Researcher: A leucine in a loop of the target, the Vibrio cholerae UPF0157 protein VC_A0354, sits surrounded by side chains from a nanobody binder.

Target: MSRGGFGGLCLGLVVMRCQPLRRALCLLGDNMQFYKADEYQASCENLYRKYELEIAALLPDASIEHIGTSSIPNAVSKGDLDILVGVNGKELENAVKLLSTLGFNEKSDTLRTPELCMLENSSGEDVAFQVVANGSEFEFFVGFRDKLRKNPELVQRYNELKISCTGWSHEEYRRKKSAFIERVLGQA

Starting nanobody: EVQLVESGGGLVQPGRSLTLSCAASGFSISNFVVGWYRQAPGKQRELVAAIGLLKINYADSVKGRFTISRDNAKNSIYLQMNSLRPEDTALYYCAALDRLTLPTYWGQGTQVTVSS

Predicted structure:
Amino acid sequence: MSRGGFGGLCLGLVVMRCQPLRRALCLLGDNMQFYKADEYQASCENLYRKYELEIAALLPDASIEHIGTSSIPNAVSKGDLDILVGVNGKELENAVKLLSTLGFNEKSDTLRTPELCMLENSSGEDVAFQVVANGSEFEFFVGFRDKLRKNPELVQRYNELKISCTGWSHEEYRRKKSAFIERVLGQA
Amino acid sequence: EVQLVESGGGLVQPGRSLTLSCAASGFSISNFVVGWYRQAPGKQRELVAAIGLLKINYADSVKGRFTISRDNAKNSIYLQMNSLRPEDTALYYCAALDRLTLPTYWGQGTQVTVSS
């Protein structure tokens, strides 16, 4: 028998970023919430493998990388999935057109260059493609990931930073996140 | 608060030059990808020029005529526009992307009108 009552409480499930359908319905609006790795990473990995195959079918010469927090073992995360799609710079515009057939579209209000185009999913999944030119400065996404993969102490510090931002606005969190990334990349 | 404020637009004759400026406040442009975009009436916004940390990009239609530069000490971005043509008429926007977290900030735009 299904549970008959909602109970008057909006369930506080933040959108399960790598889960296909659970949207946050309303508990606390826009405030930062984080999941432990074992709560989300298997779903993100499955979704990454699905899109990796679909991207490779359209762009067989592309470099495809799982990036962002969901690609780092033991990292806490909002559960979002970021995929880097590395192409020859002269092919970037064509790559963006082909990826649109998967339902990923360029945000009209983001900066676009010949070396970077950010695509978002139109279906409500929290998945983004970072389409980058090979050899560009935007390959830093892989460098940051690899540094954290090699350094569990940095992952612990990153997790502590994120947990300390629980309940904060997205903009406040982004500012702290940007400062952390800059320090990691600047320290070699 | 993050702001980008463009200036230097106006009405000019074909073949003349104009310099656009963009003053950034609330952040340092030194770690940002910065650029100029333009939008003519009824058209989509298009890239004019962008400066990343490694490379400068120009739209094909402006190569050899326009030069983008930045001055990190003044926290400002410039577009030198030479040999202006009527098809350069547009609202010109300054933009900055925080390359580490990827939000994009836009200015309000400055109008350039090239009329013969």

How do they meet?

Modeller: Every structure and outcome here is computed, with no affinity measured. Nanobody numbering is sequential. That leucine, target Leu111, touches binder Val33, Tyr37, Leu97 and Thr104. CDR2 lies against target Pro114 and Glu137, while CDR3 reaches helical residues including Phe140, Phe141 and Ile181. Each mutant is compared with the incumbent, the best design so far.

Researcher: My budget only covers mutants that improve binding. Does Asn57→Phe + Ala95→Met qualify?

Modeller: It doesn't; predicted binding drops sharply. Binder Asn57 rests against target Pro114, and Ala95 grazes target Leu111. Both replacements add bulk, so crowding is plausible, but the mutant has no reliable pose and neither can be singled out.

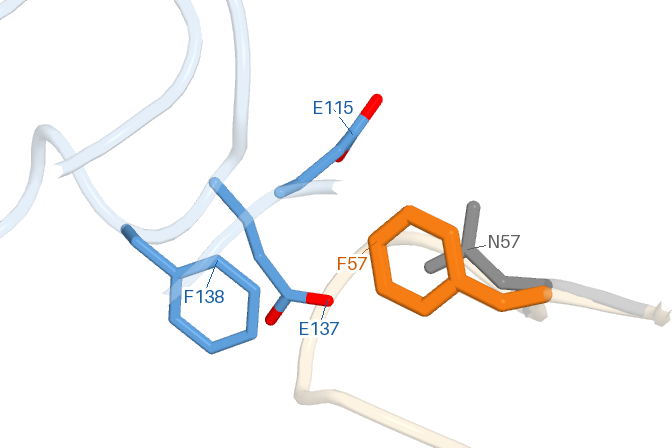
Asn57→Phe with target Glu115, Glu137 and Phe138, the old binder overlaid on the new pose (old side chain gray, new orange, target blue). Throughout, dashed lines are the polar contacts of just the one model drawn; only those that persist from model to model count as bonds in the text.

Researcher: Is Tyr105→Lys a favourable change?

Modeller: No, it is predicted to be strongly unfavourable. Tyr105 in CDR3 only brushes target Glu171. Lysine might seem to suit that acid, yet no convincing pose emerges. So slight a contact doesn't explain the loss.

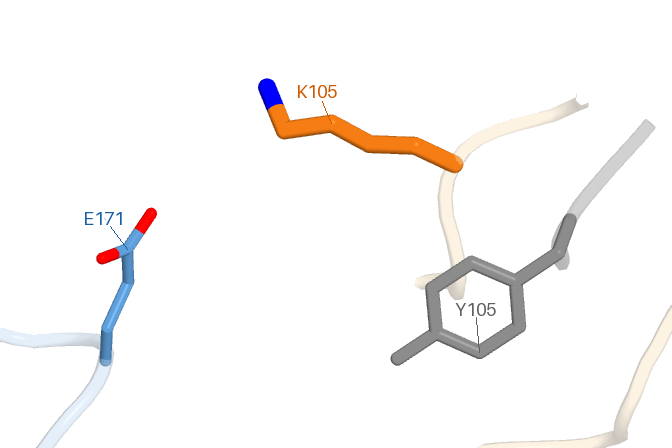
Tyr105→Lys with target Glu171.

Researcher: Should Leu53→Phe + Lys55→His go into affinity maturation?

Modeller: No; it seems to undermine modelled binding badly. In CDR2, Leu53 touches target Glu137 and hydrogen-bonds to it through the backbone, while Lys55 skims target Glu115. The new placement is uncertain; added bulk or lost charge could be responsible.

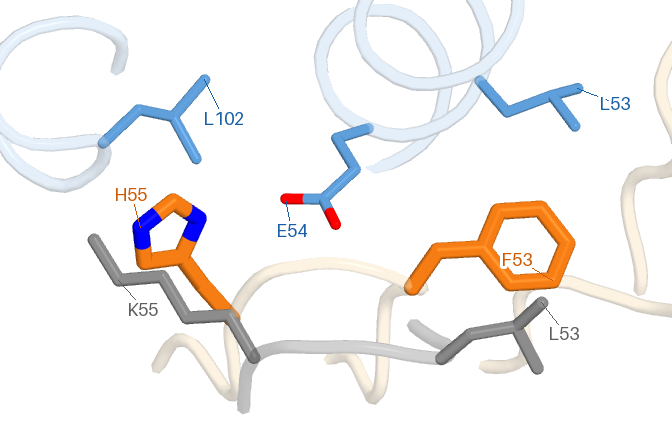
Leu53→Phe + Lys55→His with the target's own Leu53, Glu54 and Leu102, the old binder overlaid on the new pose.

Researcher: Does Leu53→Asn + Leu102→Gln do anything to binding?

Modeller: Yes, it weakens predicted binding and leaves no dependable pose. Leu102 in CDR3 nestles against target Met118 and Phe141, where a polar amide probably fits poorly, though altering Leu53 beside target Glu137 may also contribute.

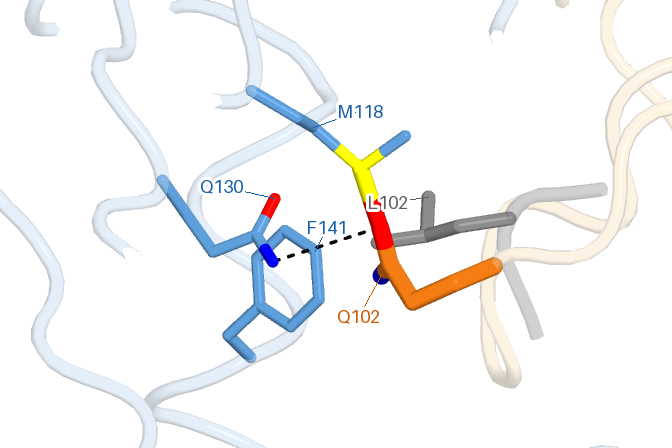
Leu102→Gln with target Met118, Gln130 and Phe141.

Researcher: Does Leu54→Tyr + Lys55→Asn bind more tightly than the incumbent?

Modeller: No; computed binding is weaker. Tyr54 keeps leucine's contact with target Glu137 and adds Ser136, and Asn55 hydrogen-bonds to target Glu115. CDR3 gains contacts too, but binder Val33 and Trp106 lose their packing against target Leu111 and Asp109, respectively, which may offset the gains.

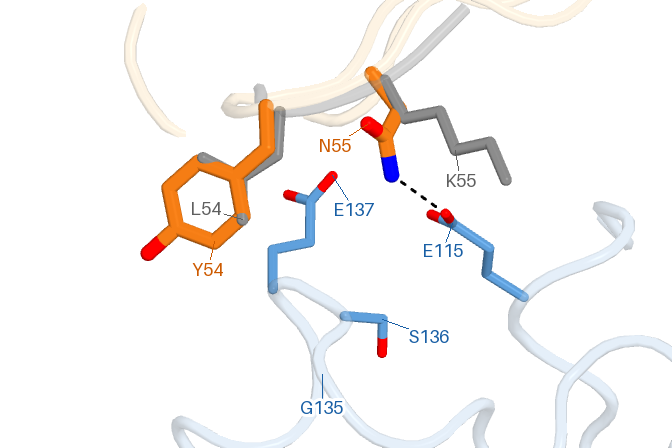
Leu54→Tyr + Lys55→Asn with target Glu115, Gly135, Ser136 and Glu137.

Researcher: What happens to binding with Asn57→Leu + Thr104→Tyr?

Modeller: It is expected to fall steeply. Thr104 in CDR3 fits against target Thr110 and Leu111, hydrogen-bonding to the latter's backbone. Tyrosine may be too large for that role, but the pose is unresolved, and Asn57 beside target Pro114 changes too.

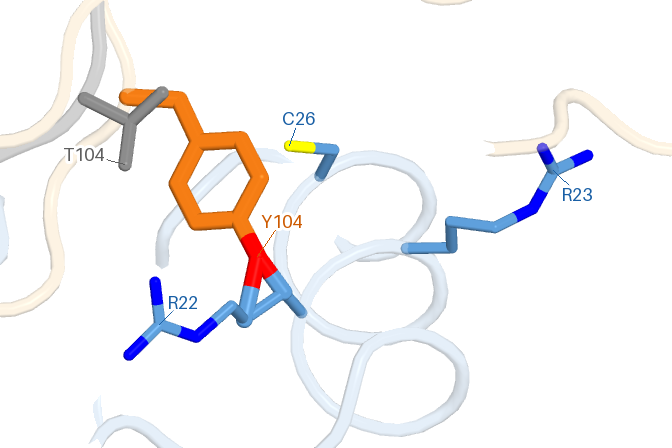
Thr104→Tyr with target Arg22, Arg23 and Cys26, the old binder overlaid on the new pose.

Researcher: Does Lys55→Asn alone earn a place in my budget?

Modeller: It doesn't; predicted binding goes down. A glancing contact with target Glu115 becomes a hydrogen bond, and binder Leu97 and Tyr105 gain packing, so the contacts don't explain it. Perhaps positive charge near that glutamate matters more.

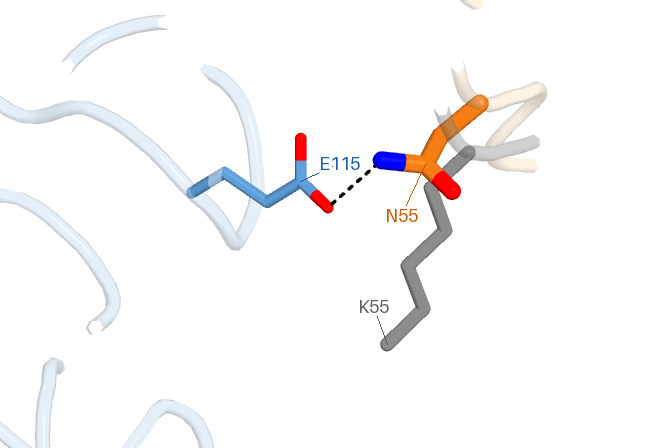
Lys55→Asn with target Glu115.

Researcher: Would you call Thr101→Val favourable?

Modeller: No, the prediction is very unfavourable. Thr101 in CDR3 leans on the target helix at Lys177 and Ser178. Valine swaps a hydroxyl for a methyl, and without a trustworthy pose, the reason this incumbent tolerates it so poorly is unclear.

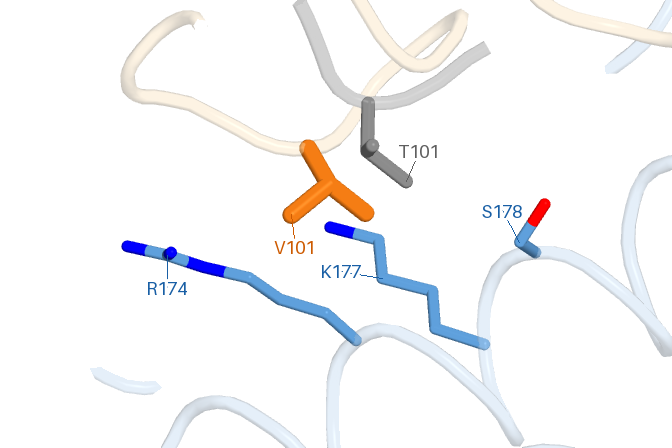
Thr101→Val with target Arg174, Lys177 and Ser178.

Researcher: Does Leu54→Arg + Leu100→Lys belong in the maturation round?

Modeller: Optional; modelled binding seems unaffected, so the incumbent stays. Arg54 adds hydrogen bonds to the target backbone at Gly135 and Ser136. Lys100 trades target Phe140 for Ser178, and binder Arg99 picks up Phe140 but loses its salt bridge to target Glu137. Gains and losses may cancel.

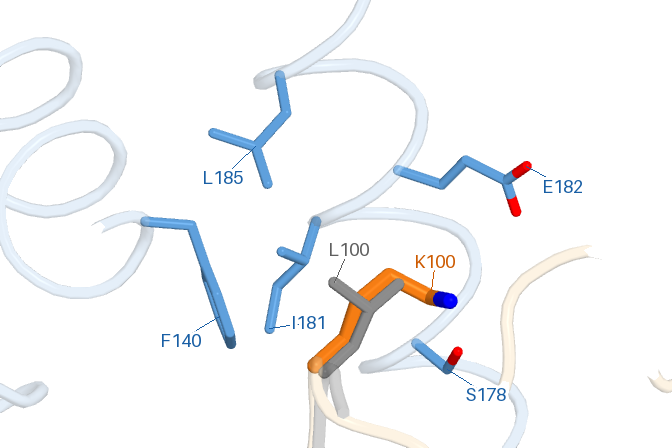
Leu100→Lys with target Phe140, Ser178, Ile181, Glu182 and Leu185.

Researcher: Does Thr101→Ile have any effect?

Modeller: Yes, it greatly weakens predicted binding, with no settled pose. Like valine, isoleucine removes a hydroxyl beside target Lys177 and Ser178, suggesting that this incumbent benefits from polarity there.

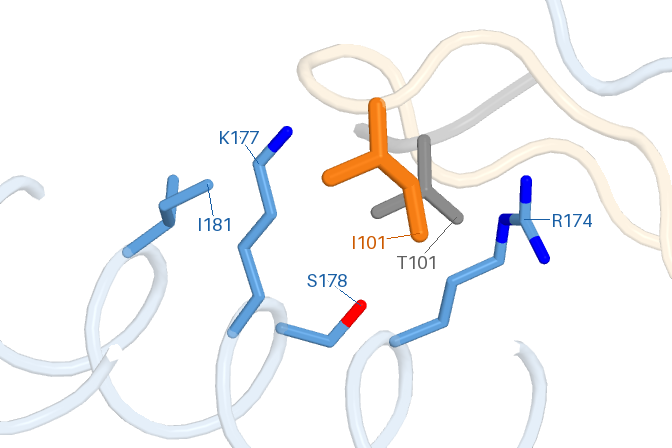
Thr101→Ile with target Arg174, Lys177, Ser178 and Ile181.

Researcher: Is Leu102→Ile a tighter binder than the incumbent?

Modeller: No; computed binding is far weaker, and the placement is doubtful. Isoleucine is still hydrophobic but branches nearer the backbone, so the fit against target Met118 and Phe141 probably depends on shape.

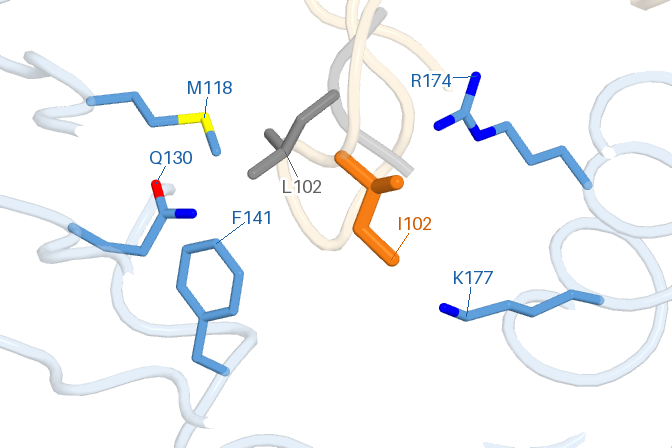
Leu102→Ile with target Met118, Gln130, Phe141, Arg174 and Lys177.

Researcher: What becomes of binding with Arg99→Trp?

Modeller: It is predicted to plunge. Arg99 in CDR3 forms a salt bridge with target Glu137, which tryptophan cannot do. No credible pose shows whether the missing charge or the bulky ring matters more.

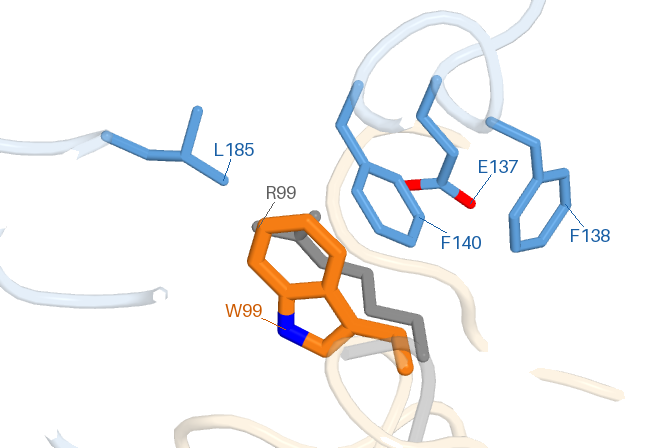
Arg99→Trp with target Glu137, Phe138, Phe140 and Leu185.

Researcher: Does Lys55→Glu + Leu102→Asn qualify for the budget?

Modeller: It doesn't; modelled binding declines, and the pose is uncertain. The replacements would put like charges together at target Glu115 and a short polar group against target Met118 and Phe141. Either could hurt.

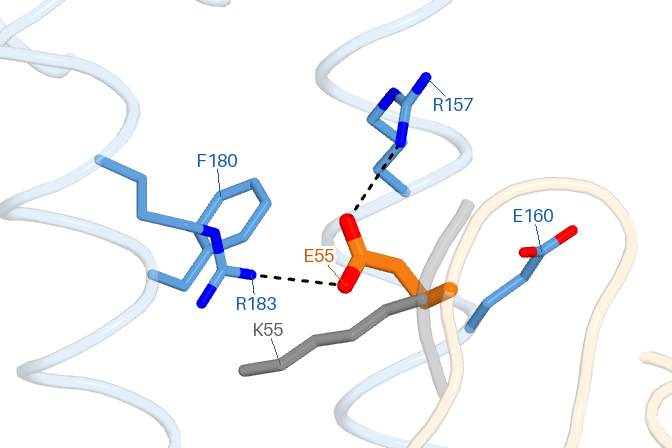
Lys55→Glu with target Arg157, Glu160, Phe180 and Arg183, the old binder overlaid on the new pose.

Researcher: Is Asn57→His + Leu100→Phe favourable for binding?

Modeller: Yes, the prediction is favourable, and this mutant becomes the incumbent. His57 keeps target Pro114 and adds Glu115. Phe100 retains target Phe140, Ile181 and Glu182 and reaches Leu185, plausibly covering more of this largely hydrophobic patch. Binder Leu54 also gains target Ser136. Neither replacement can take sole credit.

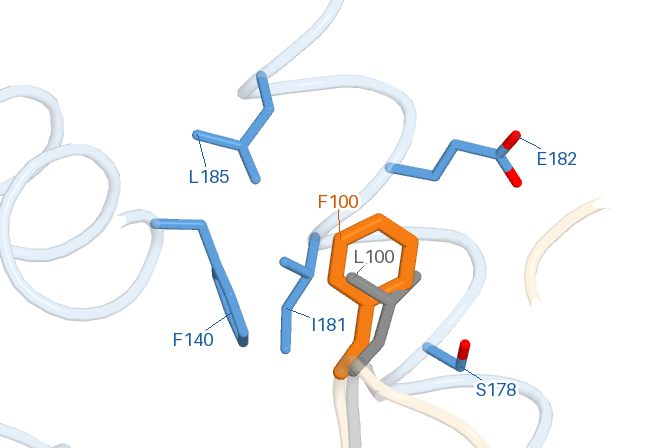
Leu100→Phe with target Phe140, Ser178, Ile181, Glu182 and Leu185.

Researcher: Should Thr101→Val + Pro103→His go forward to maturation?

Modeller: Yes; it seems to boost predicted binding greatly, and both replacements join the incumbent. Val101 keeps target Lys177 and Ser178 and adds Arg174. His103 preserves proline's packing against that arginine and adds a hydrogen bond. Binder Arg99 exchanges its salt bridge for contact with target Phe138 and Phe140.

Valine alone fares badly in the starting design, so context seems to matter. His103 may compensate for it or cooperate with it, but His57 and Phe100 are now present too.

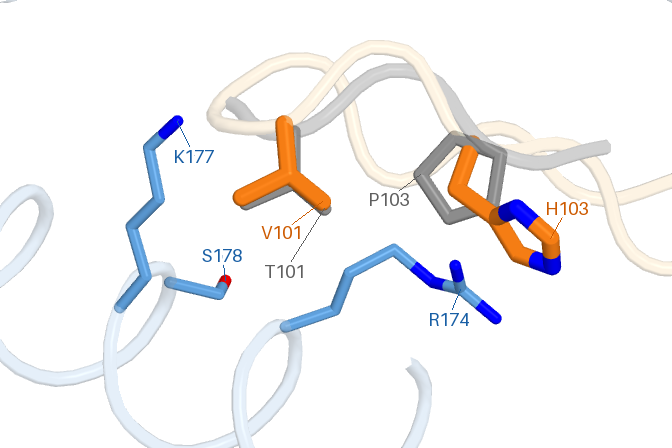
Thr101→Val + Pro103→His with target Arg174, Lys177 and Ser178.

Researcher: Does Ala95→Val change binding at all?

Modeller: Yes, it strengthens computed binding and is kept. Alanine at the base of CDR3 scarcely reaches target Leu111, whereas valine sits against it, probably filling a small hydrophobic gap.

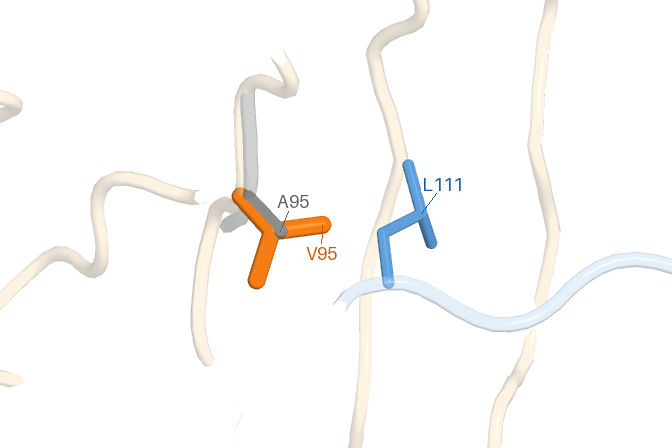
Ala95→Val with target Leu111.

Researcher: Which design is best overall?

Modeller: The one carrying Asn57→His + Ala95→Val + Leu100→Phe + Thr101→Val + Pro103→His. It has a confidently modelled interface and is predicted to bind far better than the start.

Final nanobody: EVQLVESGGGLVQPGRSLTLSCAASGFSISNFVVGWYRQAPGKQRELVAAIGLLKIHYADSVKGRFTISRDNAKNSIYLQMNSLRPEDTALYYCVALDRFVLHTYWGQGTQVTVSS

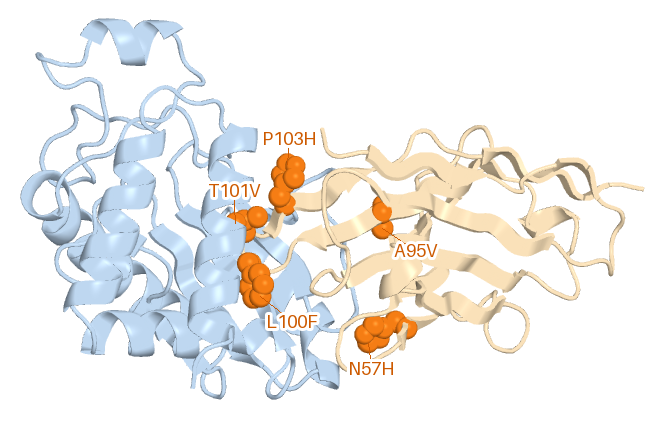
The final complex, with the target pale blue, the binder pale orange and the changed side chains as orange spheres.

Researcher: What does this target want from a binder?

Modeller: The predictions favour closely fitted hydrophobic side chains in three places. Binder Val33, Tyr37, Val95 and Leu97 surround target Leu111; Leu102 meets target Met118 and Phe141; and Phe100 covers target Phe140, Ile181 and Leu185. Val101 and His103 are favoured as a pair beside target Arg174.

Polar contacts complete the fit. Binder Tyr37, Thr104 and Trp106 hydrogen-bond to the target loop's backbone, with His57 against target Pro114 and Glu115. In the final model, Lys55 forms a salt bridge with that glutamate, and Arg99 bonds to the backbone of target Glu137.

The predictions argue against reshaping Leu102, removing the charge at 55, putting tryptophan at 99 or lysine at 105, and making 101 hydrophobic on its own. Polar groups at 102 and bulk at 95 or 104 also look risky, though that evidence comes only from paired replacements.